Scientist: The target is D-aminoacyl-tRNA deacylase from an Agaricomycetes fungus, an enzyme that removes D-amino acids from tRNA. The site includes a beta strand and nearby helices and loops.

Target sequence: MRAIIQRVSSASVTVNSEVISSIGEGLMVLVGLGTDDTQDDIETIANKILNLKAFPDPKSGGAWKASVKDRGGEILSVSQFTLFAKIVKNKPDFHKAMAAESSKSMYATFLERMGALYDPSKIKDGQFGAMMSVGIVNEGPVTFTLDSRETVSTPGTSTPTASATSSGSQGKTLAQRNAEKALRRSAWEAGKKSGEPSLPGAQDEIQRGSPEDKE

Starting 92-residue minibinder: GEMIIAMDLDEAIDFVKALMDDEAEKGEIFSKEEIEELQKDFEKQMRKLENEPLTEEEWKEIEDVLAPFGVSRIYVDENGQVVIIFPMNASQ

This is the structural model for those sequences.
């Protein structure tokens, strides 16, 4: 299951020149259902969307401290099967996208879970299968891409080793948590050069910015 | 699973500082003073992007600094946005 999330000041859906749904401050979400998606994928994506700390704290104003729930914000959700497009020879292939009949039912279940986990009055929908015009005023811009199953850029290792290792993170033992903490500290210490409090004279002529930095 | 975030430079700096603040609040890996130093050094390094691209070595140093906070990759895309990648199943 895949989602594209945009932090918005406003968003809307228009069908046949009529605004059928709109939100103010909140999240605009595009949701794609894959062929193998289950209720577990729905739970994972729904909980991530709702708990993502994308907003300033409503009391302190501290950046990146509050979820959409903490802010009482709205969510506009739109089903988008093209999130499962695989481009082969400049042509989209959708064989990983869930079939329309199953997708409609499972998408309705996703919206119901979002409402149950938060507030049904805060969850706005498009029109499934309609030609929609989606208006988005992104605040940032800030965009999040979620995938419940795969890494978006898998460099030749698609074995679920990380998934199997991190599955049940709420069920991690104290020893596992301590081992992860020690590993993080060791990586940080290894990366920090002794006697250099900053990068004072790094002669950075060689660019490594954007992947598209070359023509 | 995976989470990918794309944002402008100012937002990316604030976002990473907030990740570091969350770790300082836990107090398990870094002291508050260490976090304040890391935040200052991170911002200084990232602000170089306003004038010039970073080197491979500079990006590697930034990624090594961010690894304890759950970041697997950081780079700038073709649109000039900062892209940050997390494993999604590492925690809720």
């Amino acid at each position: 299951m895949r989602a594209i999330i945009q932090r918005v000041s406003s968003a809307s859906v228009t069908v046949n020149s009529e605004v059928i749904s709109s939100i103010g401050e909140g999240l605009m979400v595009l949701v794609g259902l894959g062929t193998d998606d289950t209720q577990d994928d729905i739970e994972t994506i729904a909980n991530k969307i709702l708990n993502l700390k994308a907003f300033p704290d409503p009391k302190s104003g501290g950046a990146w401290k509050a979820s959409v729930k903490d802010r009482g914000g709205e969510i506009l959700s739109v089903s988008q099967f093209t999130l499962f497009a695989k481009i082969v020879k400049n042509k989209p292939d959708f064989h990983k996208a869930m079939a329309a009949e199953s997708s409609k039912s499972m998408y309705a279940t996703f919206l119901e879970r979002m409402g149950a986990l938060y507030d049904p009055s805060k969850i706005k929908d498009g029109q499934f299968g309609a030609m929609m015009s989606v208006g988005i005023v992104n605040e940032g811009p800030v965009t999040f891409t979620l995938d419940s199953r795969e890494t978006v850029s898998t460099p030749g290792t698609s074995t679920p080793t990380a998934s199997a290792t991190s599955s049940g993170s709420q069920g991690k033992t104290l020893a596992q948590r301590n081992a992860e903490k020690a590993l993080r500290r060791s990586a940080w210490e290894a990366g920090k050069k002794s006697g250099e409090p900053s990068l004072p004279g790094a002669q950075d002529e060689i660019q490594r910015g954007s992947p598209e930095d070359k023509e | 699973g995976e989470m990918i975030i794309a944002m402008d430079l100012d937002e990316a700096i604030d976002f990473v500082k907030a990740l570091m603040d969350d770790e300082a609040e836990k107090g398990e890996i870094f002291s508050k003073e260490e976090i304040e130093e890391l935040q200052k050094d991170f911002e200084k390094q990232m602000r170089k992007l306003e004038n010039e691209p970073l080197t491979e070595e500079e990006w590697k140093e930034i990624e090594d600094v961010l690894a304890p906070f759950g970041v697997s990759r950081i780079y700038v895309d073709e649109n000039g946005q900062v892209v940050i990648i997390f494993p999604m199943n590492a925690s809720q």

How do they meet?

Colleague: The binder's first strand pairs with target T143, T145 and D147, its first helix lies against target W64, and a loop reaches the target helix bearing R185 and W188. All structures and binding outcomes here are computed, not measured. Each candidate is compared with the incumbent, the best design so far, and only improvements carry forward.

Scientist: What does D14W + L54Y do?

Colleague: Predicted binding is much weaker. Binder D14, in the first helix, grazes target A63 and W64, while loop residue L54 has no stable partner. Tryptophan may crowd that patch, but the candidate cannot be placed reliably, and neither mutation is tested alone.

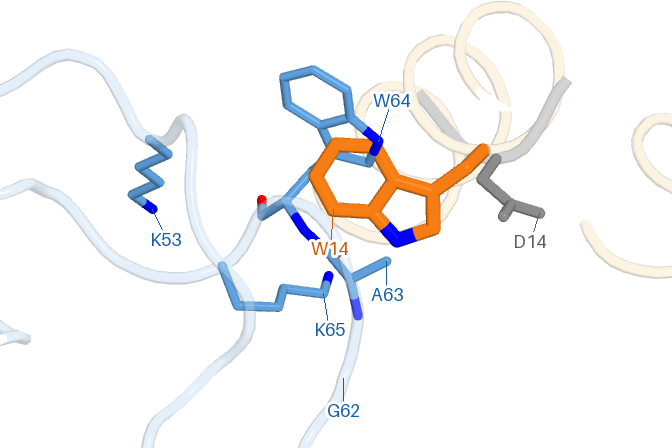
D14W near target A63 and W64, with the old side chain gray, the new one orange and target residues blue. These views use one predicted model apiece and draw its polar contacts as dashes; the text goes by what most predictions agree on, which may be fewer bonds.

Scientist: And D41L + M88H?

Colleague: It scores far below the incumbent. Binder D41, in the second helix, only brushes target S198, whereas loop residue M88 rests against target K48, L146 and S148. Polar histidine may fit there less well than flexible, nonpolar methionine, though there is no dependable pose to check.

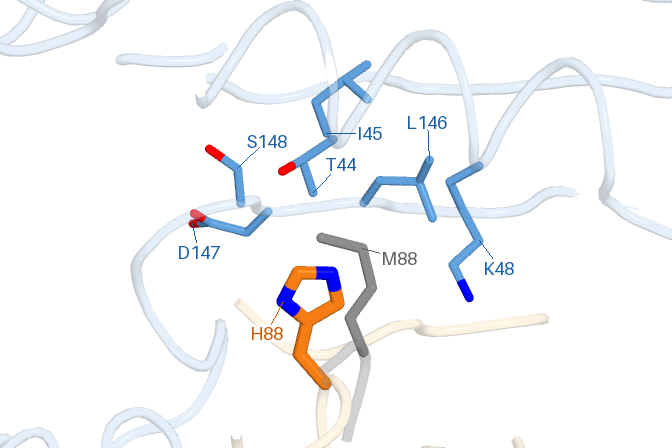
M88H near target K48, L146 and S148.

Scientist: What about T55Q?

Colleague: Predicted binding is essentially unchanged. Neither polar side chain at this binder loop position holds a target contact.

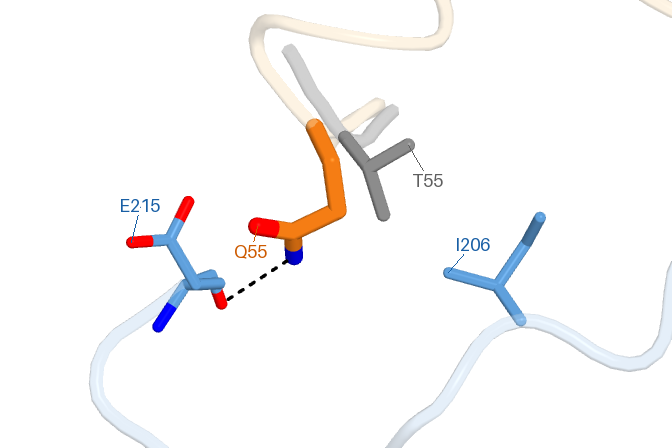
T55Q with target I206 and E215.

Scientist: How does E56Y fare?

Colleague: It scores about level. This position in the binder's third helix has no lasting partner before or after. A shift in pose brings binder V65 against target W188, without evident benefit.

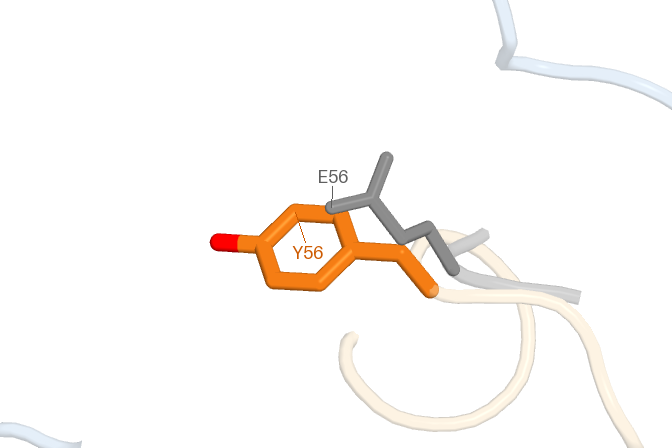
E56Y on the binder.

Scientist: What happens with F30W + E58Y?

Colleague: Predicted binding stays about the same. The larger ring at binder loop position 30 trades target W188 for K181, and binder I29 loses target R184. Binder position 58 remains unengaged.

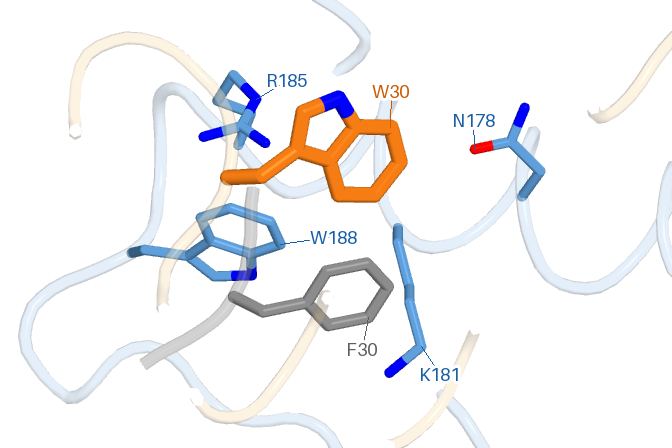
F30W near target K181, R185 and W188.

Scientist: And F15A + M88A?

Colleague: Predicted binding is sharply reduced. Alanines replace both the binder ring that meets target W64 and the methionine beside target L146, and no reliable pose emerges. Lost hydrophobic packing is a likely cause, though each mutation's share is unknown.

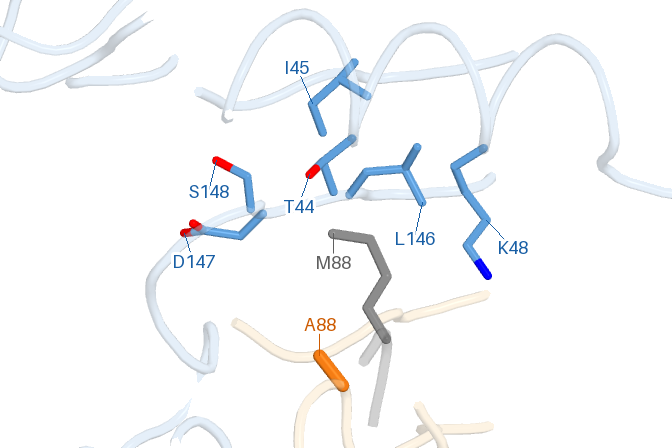
M88A near target I45, K48 and L146.

Scientist: What does A6V do?

Colleague: It roughly ties with the incumbent. Binder position 6 keeps its backbone hydrogen bond to target T143, which needs no particular side chain. Binder Q45 also meets target P200, with no apparent gain.

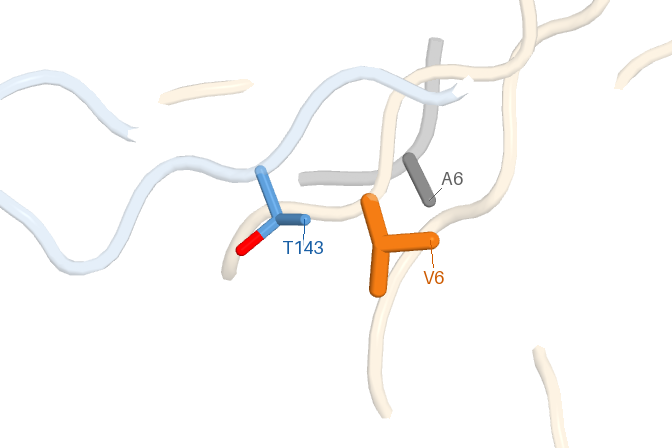
A6V beside target T143.

Scientist: How about P53H?

Colleague: Predicted binding is effectively unchanged. Neither residue in this binder loop engages the target, although binder M3 gains contact with target K48.

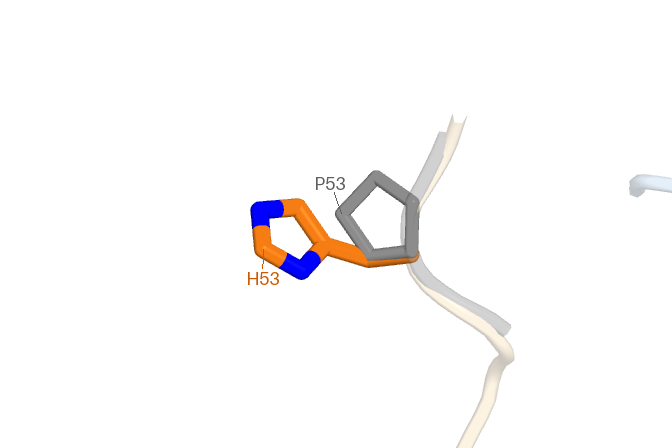
P53H on the binder.

Scientist: And E56W + D77K?

Colleague: It scores about the same, so the starting design remains the incumbent. Both binder positions lack persistent contacts before and after, and binder M88 slips off target L146 at no clear cost.

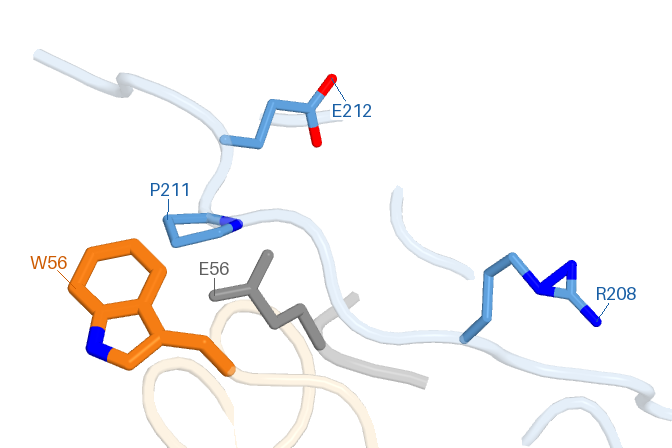
E56W with target R208, P211 and E212.

Scientist: What comes of E2V?

Colleague: Predicted binding is much stronger, and this becomes the incumbent. In the binder's first strand, E2 lies against target T151 and hydrogen bonds to the backbones of D147 and V152. Valine keeps the D147 bond, adds a backbone bond to target E150, and nestles against D147, E150 and V152. Binder G1 also bonds to E150, binder M3 meets target K48, and binder D22 switches its salt bridge from target K65 to K53. Valine favors strands and removes a negative charge beside acidic target residues, which plausibly lets the pairing extend.

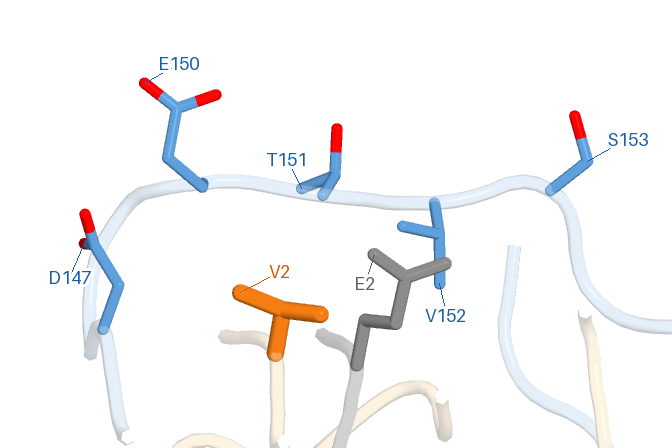
E2V beside target D147, E150 and V152.

Scientist: What about I4S + F15D?

Colleague: It scores far below the incumbent. Binder I4 pairs with target T145 through its backbone, and binder F15 covers target W64. The candidate has no trustworthy pose. Serine may loosen the strand, and aspartate may be a poor neighbor for an aromatic ring.

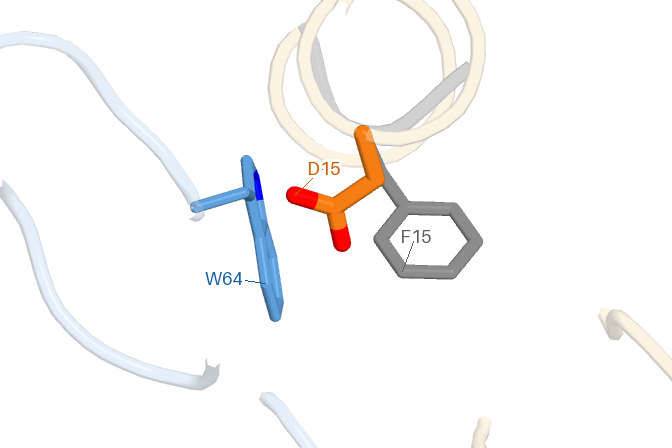
F15D beside target W64.

Scientist: How does A6T + D8P compare?

Colleague: Predicted binding is improved, and both mutations carry forward. Binder T6 retains the backbone bond to target T143. In the following loop, D8 only skims target G140 and P141, whereas proline settles against them. Binder E11 gains target V142, while binder D22 loses its bridge to target K53. Proline's rigid ring may suit this target loop, but threonine could contribute too.

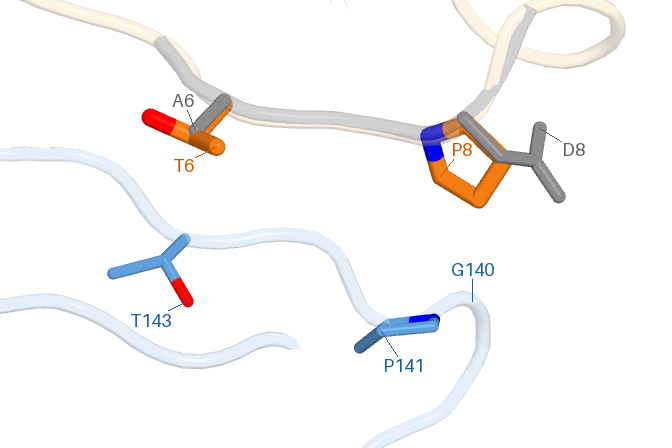
A6T + D8P beside target G140, P141 and T143.

Scientist: And E34D?

Colleague: Predicted binding is about unchanged. The shorter acid in the binder's second helix gives up packing and a salt bridge with target R185 and merely brushes S194, suggesting that bridge is dispensable. Elsewhere, binder S72 gains target V152, and binder A67 loses target P155.

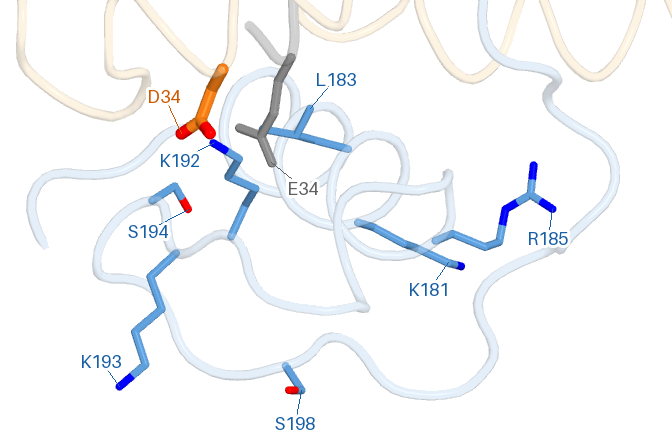
E34D with target R185 and S194.

Scientist: What does E37Q + K60Q give?

Colleague: It scores roughly level. Binder E37 only grazes target S198, L199 and P200, and Q37 holds no contact, nor does either residue at position 60. The backbone of binder I29 gains a hydrogen bond to target R185, to little effect.

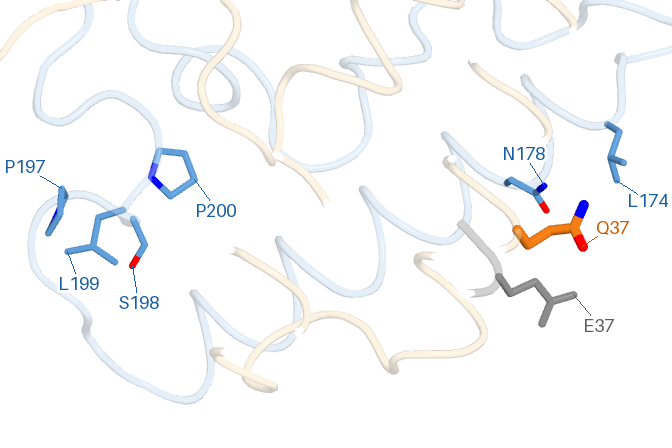
E37Q with target S198, L199 and P200.

Scientist: What about G1N + P87N?

Colleague: Predicted binding is greatly reduced. Binder N1 keeps the backbone bond to target E150 and touches S148. In the binder's third strand, P87 rests on target V152 and P155; asparagine retains V152 and bonds to its backbone but loses P155. Binder V2, M3 and A67 also lose packing against target D147, K48 and P155, respectively. That wider loosening may outweigh the new bond, and either mutation could cause it.

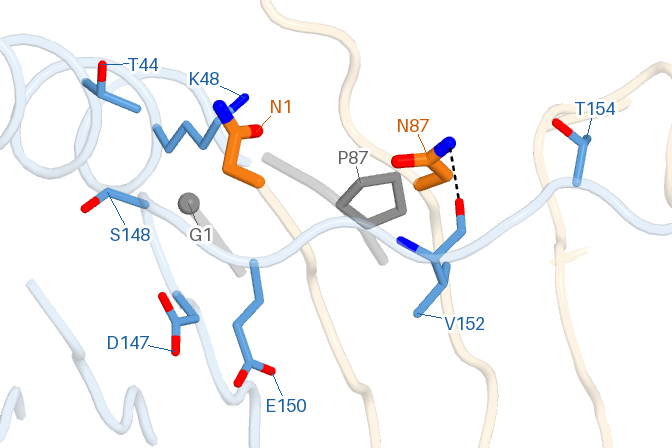
G1N + P87N near target S148, E150 and V152.

Scientist: And P68L + F86M?

Colleague: It scores above the incumbent and replaces it. Binder P68, in the third helix, has no steady partner in the outgoing incumbent, while leucine reaches target R184 and W188. Binder position 86 only skims target V152 either way. Binder M3 also gains target F144, and binder E23 forms a salt bridge with target K181. Leucine's nonpolar packing is the likelier explanation, though it is not isolated.

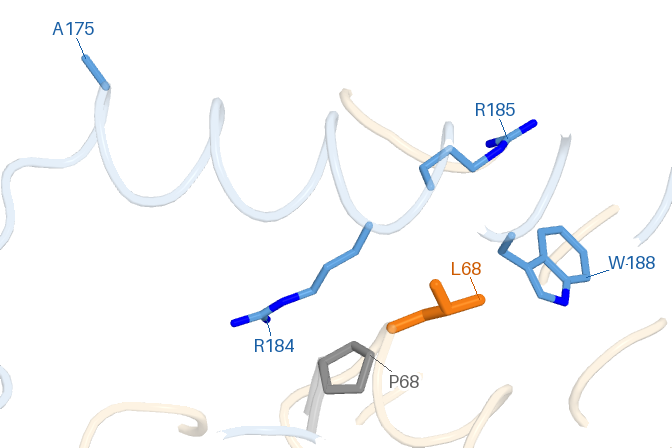
P68L near target R184 and W188.

Scientist: How does T6R + E28S fare?

Colleague: Predicted binding is practically unchanged. Binder R6 preserves the backbone bond to target T143, while serine drops the hydrogen bond from binder loop residue E28 to target N178. Target K181 loses both its bridge to binder E23 and its like-charged neighbor, binder K26, changes that may offset each other.

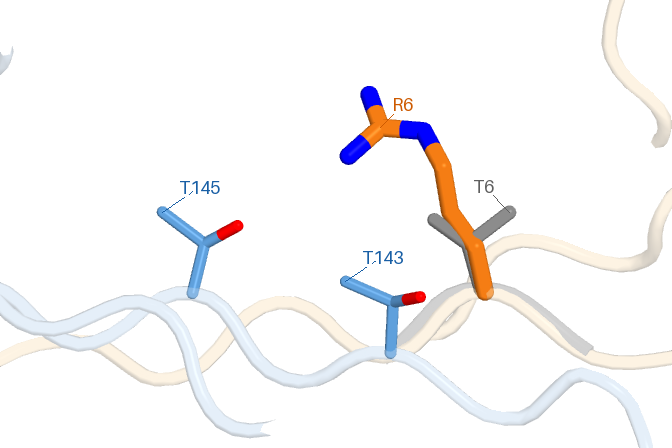
T6R beside target T143 and T145.

Scientist: Which design is best overall?

Colleague: The one carrying E2V + A6T + D8P + P68L + F86M. Its predicted binding is much stronger than the starting design's, and its interface is modelled with confidence.

Final sequence: GVMIITMPLDEAIDFVKALMDDEAEKGEIFSKEEIEELQKDFEKQMRKLENEPLTEEEWKEIEDVLALFGVSRIYVDENGQVVIIMPMNASQ

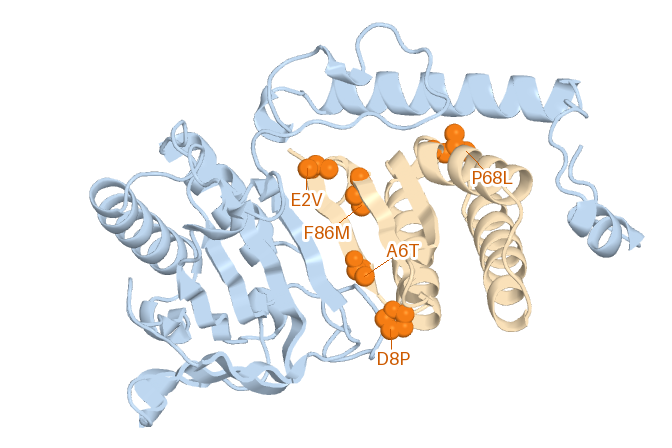
The final complex, with the target pale blue, the binder pale orange and side chains that differ from the start as orange spheres.

Scientist: So what does this target want from a binder?

Colleague: The predictions favor a strand that pairs with target T143, T145, D147 and E150. On that binder strand, they prefer valine to glutamate at position 2, place nonpolar M3 and I5 against target F144, and tolerate varied side chains at position 6.

Around the strand, they favor hydrophobic packing: binder F15 on target W64, binder P87 on target V152, and binder M88 against target I45, K48 and L146. Binder P8 beside target P141 and binder L68 against target W188 also appear useful. Support for these surrounding positions comes from paired mutations, so their individual importance is inferred.

The predictions argue against making binder positions 15 and 88 small or polar, and against D14W + L54Y and G1N + P87N. Mutations at unengaged binder positions such as 53, 55 and 56 offer little, and the polar contacts of binder E28 and E34 appear optional.